# Changing a nanobody's interface with TsaE

The target was the tRNA threonylcarbamoyladenosine biosynthesis protein TsaE from Bacillota.

Target sequence: MRTVRIRNERETGEFGRQLAEQLNPGDIVALVGDLGTGKTTLTRAIARGLGVTEPVTSPTFTIVKEYRSGRIPLFHFDVYRLKDGEELLETGAQEYFDAGGVCVIEWADQIAELLPDETKVIFISYGEQEGERICQCTF

Starting nanobody, numbered sequentially along the chain: EVQLVESGGGLVQPGRSLTLSCAASGSTVSINAAGWYRQAPGKQRELVAAILNKQTAYADSVKGRFTISRDNAKNSIYLQMNSLRPEDTALYYCARWDATGGGFNYWGQGTQVTVSS

Folding the sequences together gives this model.
């Protein structure tokens, strides 16, 4: 477990690159934090670190979007609009957990009951100064 | 509306233990992600422990000494604090991240922990 203090978007990019180096097929990364804490910015940094070449956008309406241009398939979830894991099951999107890629899940607390025990969790909160974020990682 | 009430604080000697409790109301099964913050006089609030299901994270300063847990049946969140040090002295708050609340962090009044001989 570690705490990472991020002061700006450049440091978000560096952290995301470091995270991408640790990721393997089958990994699930859960991002938990309030609106505006930079979950999507961190997701873009992870995708860039995996070598994803297309623009990465939050799939708020579609729940999940696939990116296969990097070294590992990336499955980007945004579950903000879901009430619980049962709604995710109704879409079938949880099948991506076993599809041999890396899942990055924004707002993962909405579906916490479906997450495997080995999920890598990052809790993101605001820091002391403007633009500052604190990431506390379970890994 | 979720209401949070912290308890279990007090004055203890260094090296001793305390268990903090946080009771949540207004929800029967909704707390999958929660945390404990602390604020010492003149300092900013610090997230010291967080939980999502079985996954936990801790600030470096408390790792190995503090344990966060939750009991969904009692709708409660706990912080077990072992090997307390004077620098753990602070007002401790529990908090819940609730996406449906539009980014609300729910906070109680806090429970004071003072570690002193």
């Amino acid at each position: 477990m570690r705490t990472v203090r991020i002061r700006n978007e450049r440091e978000t990019g560096e952290f995301g690159r470091q995270l991408a180096e640790q990721l393997n097929p089958g990994d699930i990364v859960a991002l938990v934090g309030d609106l505006g804490t930079g979950k999507t910015t961190l997701t873009r940094a992870i995708a860039r670190g995996l070598g994803v070449t297309e623009p990465v956008t939050s799939p708020t309406f579609t729940i999940v979007k696939e990116y296969r241009s990097g070294r590992i398939p990336l499955f980007h979830f945004d579950v903000y609009r879901l009430k619980d894991g049962e709604e995710l099951l109704e879409t079938g999107a949880q099948e991506y957990f076993d599809a041999g890629g890396v899942c990055v899940i924004e707002w993962a607390d909405q579906i916490a009951e479906l997450l495997p025990d080995e999920t890598k969790v990052i809790f993101i909160s605001y820091g002391e100064q403007e633009g500052e974020r604190i990431c506390q990682c379970t890994f | 509306e979720v209401q949070l009430v912290e308890s279990g604080g007090g004055l203890v000697q260094p090296g001793r233990s305390l268990t903090l409790s946080c009771a949540a109301s207004g929800s029967t099964v909704s707390i999958n992600a929660a945390g404990w913050y602390r604020q010492a006089p003149g300092k900013q609030r610090e997230l010291v422990a967080a939980i999502l299901n079985k996954q936990t994270a801790y600030a470096d300063s408390v790792k190995g000494r503090f344990t966060i847990s939750r009991d969904n049946a009692k709708n409660s969140i706990y912080l077990q604090m072992n090997s307390l040090r004077p620098e753990d002295t602070a007002l401790y708050y529990c908090a819940r991240w609730d996406a449906t609340g539009g980014g609300f962090n729910y906070w109680g009044q806090g429970t004071q922990v003072t570690v002193s001989s």

Every structure and binding outcome here came from computation, not from experiment.

## Mutant 1: L52K

L52K replaced a CDR2 leucine that lay against target Asp109, Ala112, Val121 and Phe123. Against the starting design, our first reference, the change was predicted to make a far poorer binder and was dropped. The mutant could not be placed reliably on the target, probably because this largely hydrophobic patch offered a buried charge little compensation.

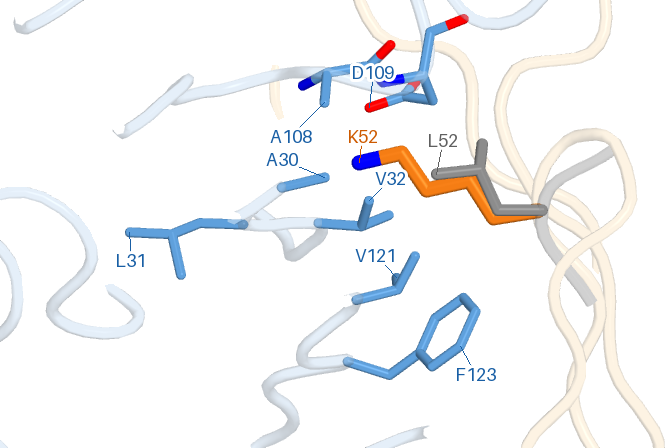
L52K laid onto the earlier pose near target Val32, Asp109, Val121 and Phe123, with the old side chain gray, the new one orange and target residues blue. In every panel, a dashed line is a polar contact in that particular model; the discussion ignores those that don't recur across predictions.

## Mutant 2: K54V and D98S

K54V replaced a CDR2 lysine that grazed target Asp117, and D98S a CDR3 aspartate with no steady partner. The modeled complex suggested tighter binding, and the pair became the reference.

Val54 settled against target Asp117, while Ser98 brushed target Asp109. Binder Gln55 traded its hydrogen bond to the target Thr119 backbone for one to Thr138, binder Trp97 reached target Phe123, and binder Leu52 left target Ala112. Closer packing or removal of a negative charge near Asp109 could have helped, but this mutant did not separate them.

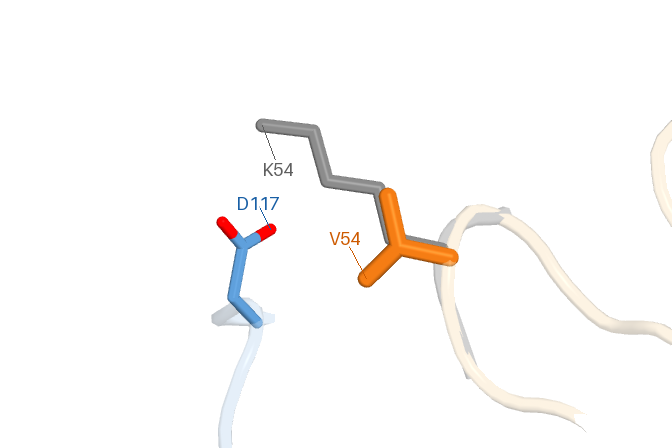
K54V beside target Asp117.

## Mutant 3: G103K

G103K added a side chain to a CDR3 glycine that skimmed target Asp34, Leu35 and Trp107. In the model, binding appeared no better or worse, so the reference stood. Lys103 found no lasting contact, suggesting that its charge went unused despite the nearby aspartate.

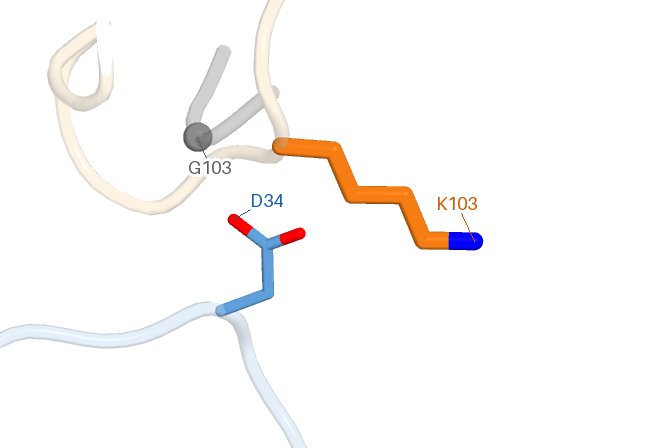
G103K near target Asp34, with the old binder laid onto the new pose.

## Mutant 4: N53I

N53I replaced a CDR2 asparagine that touched target Ala112 and hydrogen-bonded to its backbone. Bearing this change, the nanobody was expected to bind less strongly than the reference, and Asn53 stayed.

Ile53 still touched Ala112, but its side chain could not hydrogen-bond. The pose shifted, separating binder Ala33 from target Asp109 and binder Ala57 from target Gln136, and breaking the bond from binder Gln55 to target Thr138. The amide had probably helped hold the loop in register.

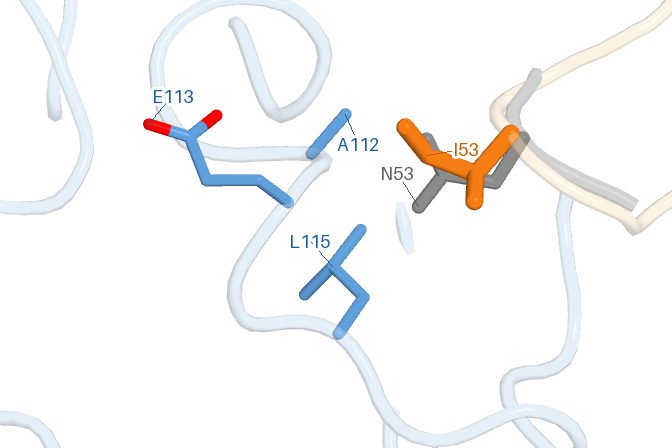
N53I near target Ala112, Glu113 and Leu115.

## Mutant 5: N105P

N105P changed a CDR3 asparagine resting on target Asp34. Against the reference, it likely won on predicted binding, and it was carried forward. Pro105 kept that contact, and binder Leu52 regained target Ala112. Proline restricts the backbone, so it may have steadied a useful loop conformation.

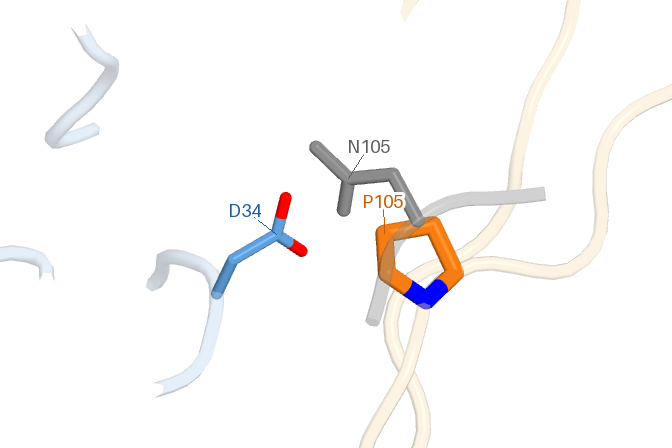
N105P beside target Asp34.

## Mutant 6: V54K

V54K restored lysine where valine sat against target Asp117. The reversal was predicted to give a poorer binder than the reference, so valine stayed.

Lys54 only grazed Asp117. Binder Trp97 gained a hydrogen bond to target Asp34, but those from binder Gln55 and Ala99 to target Thr138 and Gln110, respectively, disappeared, and binder Leu47 left target Ser125. Tested alone, position 54 seemed to favor compact packing over a possible salt bridge.

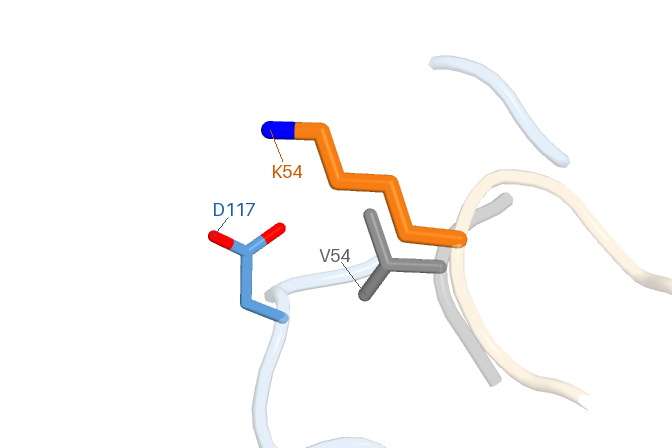
V54K beside target Asp117.

## Mutant 7: T100R

T100R replaced a CDR3 threonine lightly touching target Leu82, Lys83 and Gln110. The modeled complex suggested essentially unchanged binding, and the reference was retained. Arg100 leaned on target Lys83, where any packing benefit may have been offset by bringing positive charges together.

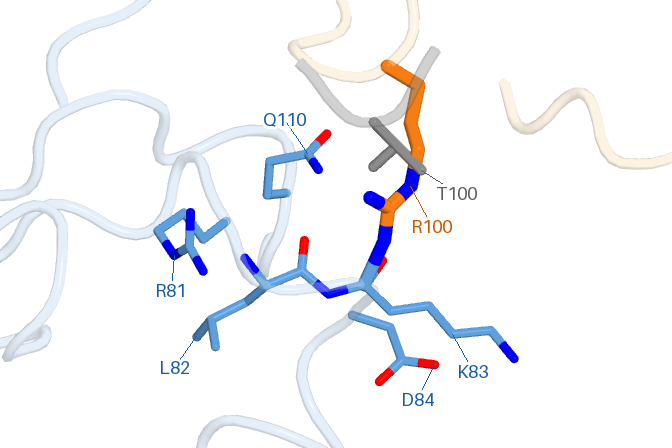
T100R near target Leu82, Lys83, Asp84 and Gln110.

## Mutant 8: A59L and T100F

A59L enlarged a CDR2 alanine grazing target Gln136, while T100F replaced the threonine near target Leu82, Lys83 and Gln110. In the model, the pair appeared worse at binding than the reference, and neither was kept.

Leu59 merely brushed target Gln136, and Phe100 target Lys83, although binder Trp97 gained a hydrogen bond to target Asp34. Both changes seemed to add hydrophobic surface without burying it, and either could have caused the loss.

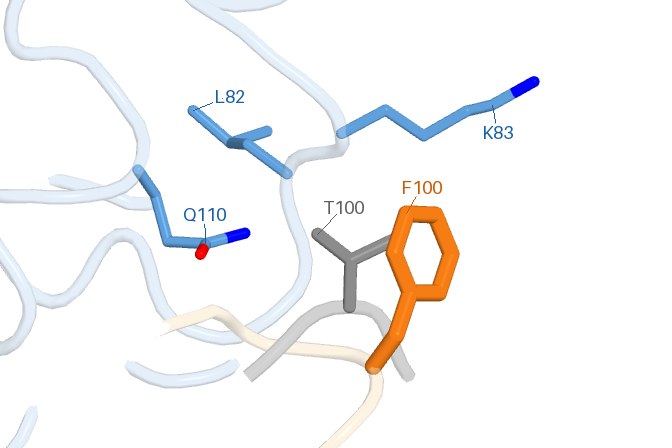
T100F near target Leu82, Lys83 and Gln110.

## Mutant 9: N53M

N53M put methionine in place of the asparagine bonded to the backbone of target Ala112. With this change, the nanobody was predicted to bind less strongly, leaving the reference in place.

Met53 touched target Ala112 and Glu113 but lacked the backbone bond, and the binder's hydrogen bonds to target Thr138 and Gln110 also went. As with isoleucine, nonpolar contact apparently could not replace a directional polar anchor.

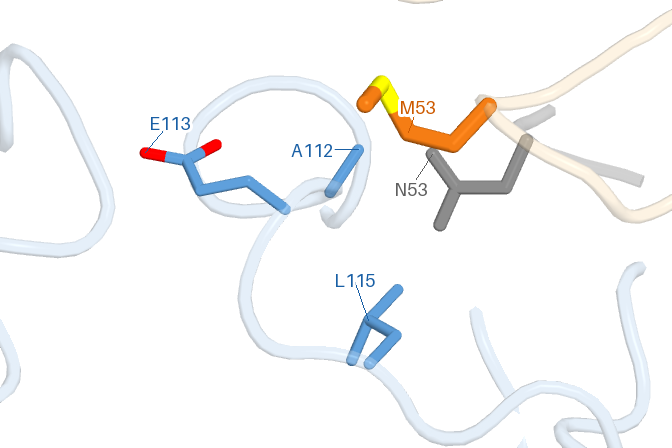
N53M near target Ala112, Glu113 and Leu115.

## Mutant 10: W97Y

W97Y exchanged a CDR3 tryptophan lying across target Val32, Gly33, Asp109 and Phe123. Against the reference, it likely lost on computed binding and was set aside.

Tyr97 retained only Val32 and Phe123. In the framework, Leu47 left target Ser125, and Asp60 lost its hydrogen bond to target Thr3. The hydroxyl may have sat awkwardly in this partly hydrophobic site.

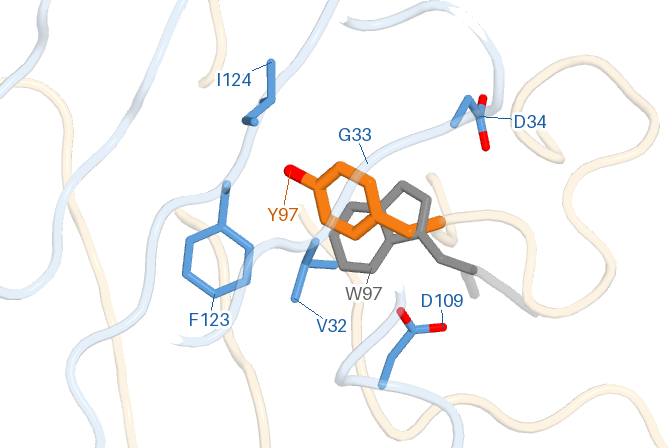
W97Y among target Val32, Gly33, Asp109 and Phe123.

## Mutant 11: A57Q

A57Q lengthened a CDR2 alanine tucked against target Phe123 and Gln136. The prediction was a far poorer binder than the reference, so alanine remained.

Gln57 touched target Met1 and Phe123, while the binder lost contacts from Asn32 to target Ala112 and Leu47 to target Ser125, plus Ala99's backbone bond to target Gln110. Such scattered losses suggested that the larger side chain wedged the surfaces apart.

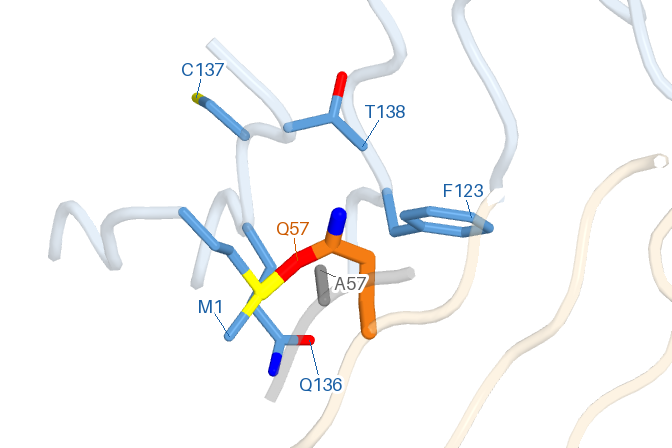
A57Q near target Met1, Phe123 and Gln136.

## Mutant 12: G103F

G103F placed a ring on the glycine that now skimmed target Leu35, Tyr80 and Trp107. The modeled complex suggested looser binding than the reference, and glycine was kept.

Phe103 only grazed target Asp34, and binder Leu47 left target Ser125. Since lysine had been tolerated, the trouble was perhaps the rigid ring rather than the loss of glycine itself.

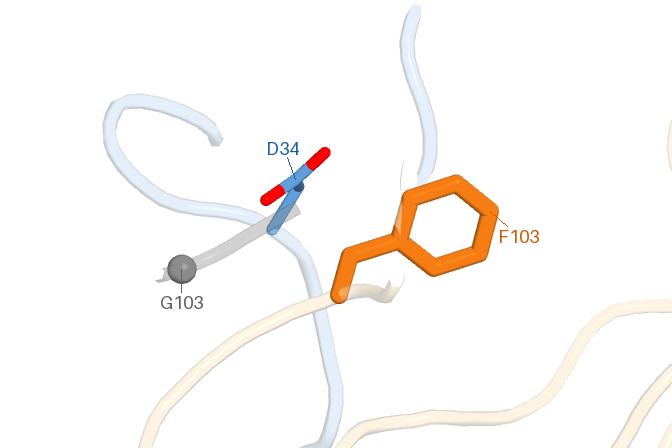
G103F near target Asp34, with the old binder laid onto the new pose.

## Mutant 13: N32L

N32L replaced a CDR1 asparagine touching target Ala112. In the model, the nanobody appeared better at binding, and it became the reference. Leu32 covered target Ala112 and Glu113, probably because leucine suited the alanine methyl and the aliphatic part of the glutamate better than an amide did.

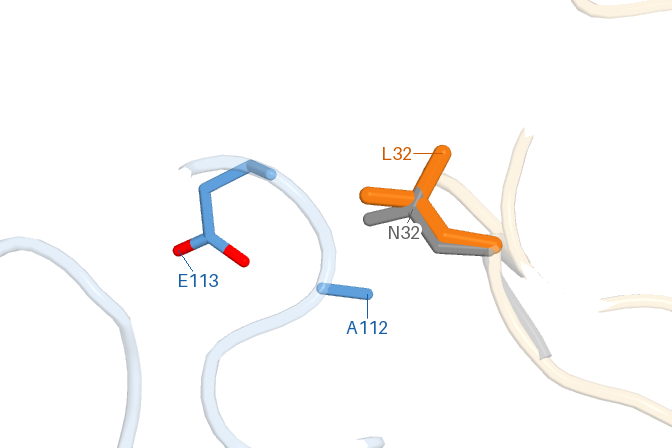
N32L beside target Ala112 and Glu113.

## Mutant 14: A59R and F104V

A59R replaced the alanine brushing target Thr3 and Gln136, and F104V a CDR3 phenylalanine without a steady target contact. Bearing both, the nanobody was expected to bind less strongly, so the reference held.

Arg59 skimmed target Thr3, Ile134 and Gln136, and Val104 grazed target Asp34. Binder Lys63 gained a hydrogen bond to the target Met1 backbone, but binder Glu46 approached target Glu128. That repulsion may have contributed, though neither change could be blamed individually.

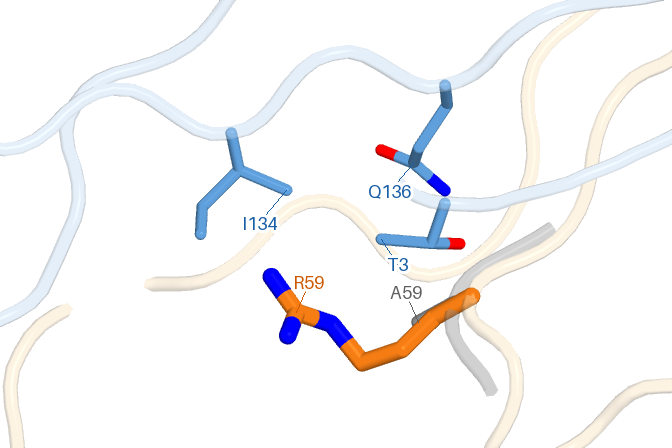
A59R near target Thr3, Ile134 and Gln136.

## Mutant 15: V54K and A57L

V54K removed the valine on target Asp117, while A57L enlarged the alanine against target Phe123 and Gln136. Against the reference, the pair likely lost by a wide margin on predicted binding and was discarded.

Lys54 scarcely reached Asp117, and Leu57 met target Phe123 and Thr138. Binder Leu47 moved from target Ser125 to Met1 and Phe123, while binder Leu52 lost Phe123 and binder Leu32 lost target Ala112. Crowding at 57 probably compounded the cost of lysine.

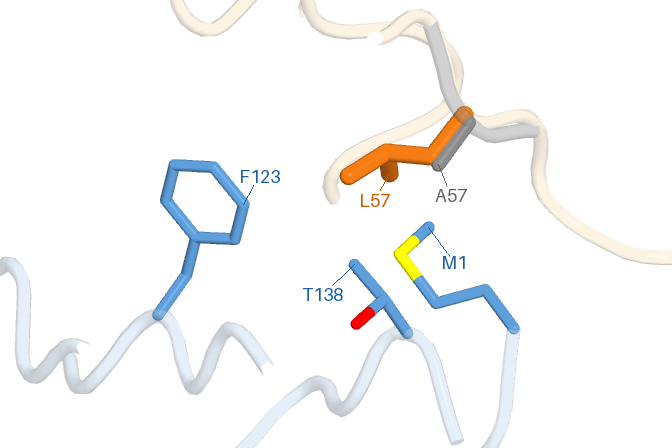
A57L near target Met1, Phe123 and Thr138, with the old binder laid onto the new pose.

## Mutant 16: I51R and A57L

I51R replaced a CDR2 isoleucine grazing target Phe123, and A57L the alanine against target Phe123 and Gln136. Together they were predicted to make a far poorer binder than the reference, and both were dropped. No dependable pose emerged. Arginine might have disturbed CDR2, or leucine crowded the interface, but their effects were inseparable.

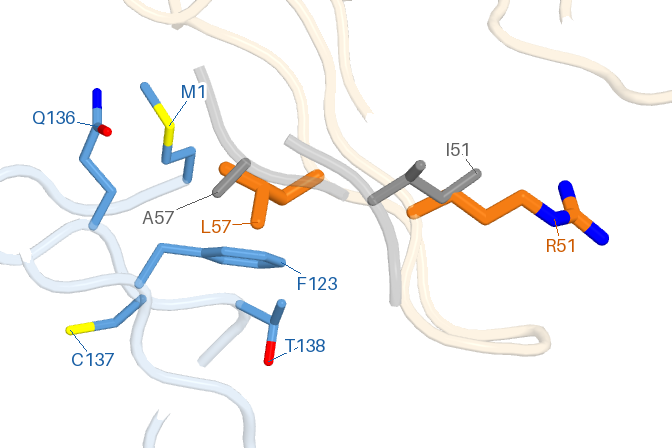
A57L and I51R with target Met1, Phe123, Gln136 and Thr138.

## Mutant 17: W97F and T100A

W97F replaced the tryptophan on target Val32, Asp109 and Phe123, and T100A trimmed the threonine brushing target Gln110. The modeled complex suggested tighter binding than the reference, and both were kept.

Each new residue retained the old one's partners, so the contacts did not explain the gain, and neither change earned sole credit. Unlike tyrosine, however, phenylalanine held on to target Asp109, consistent with a preference for a ring without a hydroxyl.

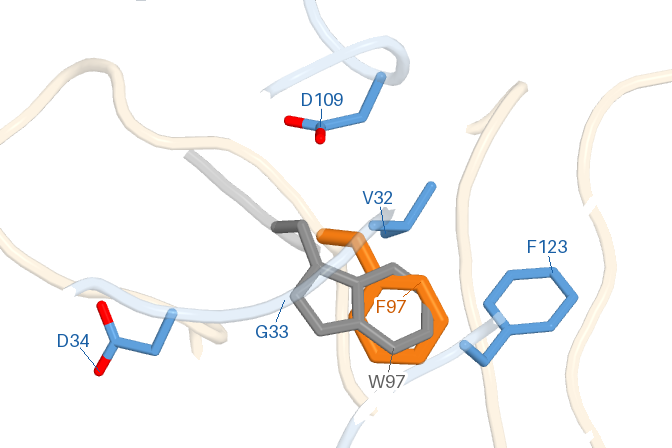
W97F among target Val32, Asp109 and Phe123.

## What TsaE wanted from a binder

Mutant 17 was the best design overall, with far better predicted binding than the start and a confidently modeled interface. It carried N32L, K54V, W97F, D98S, T100A and N105P.

Final sequence: EVQLVESGGGLVQPGRSLTLSCAASGSTVSILAAGWYRQAPGKQRELVAAILNVQTAYADSVKGRFTISRDNAKNSIYLQMNSLRPEDTALYYCARFSAAGGGFPYWGQGTQVTVSS

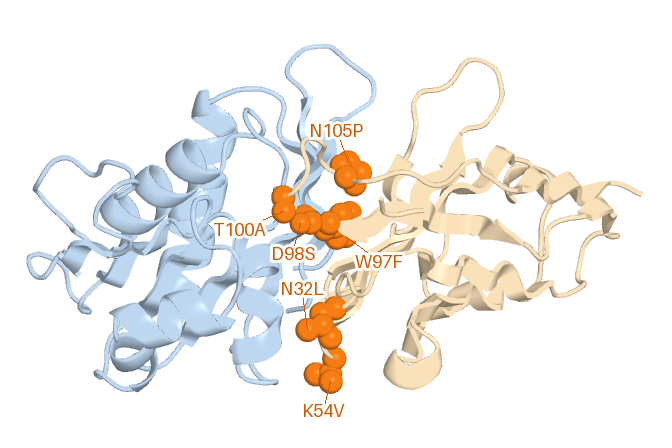
The final complex, with the target pale blue, the binder pale orange and side chains differing from the start as orange spheres.

The predictions favored a snug hydrophobic center around target Phe123, built from binder Ala50, Leu52, a small residue at 57 and an aromatic ring at 97. Beside it, they preferred leucine at 32 against target Ala112 and Glu113, and valine at 54 against target Asp117.

Polar anchors framed that center. Binder Asn53 bonded to the target backbone at Ala112 and Leu115, and binder Gln55 to target Thr138 and the Asp117 backbone. In CDR3, where proline was favored at 105, Ser98 and the Ala99 backbone bonded to target Gln110, while Ala99 and Phe104 met target Trp107. Framework Gln44, Leu47 and Asp60 added bonds to target Glu128, Gln136 and Thr3, respectively.

The predictions argued against lysine at binder positions 52 or 54, hydrophobic replacements for Asn53, extra bulk at 57 and tyrosine at 97. Larger side chains at the peripheral positions 59, 100 and 103 brought no predicted gain in any mutant that carried them.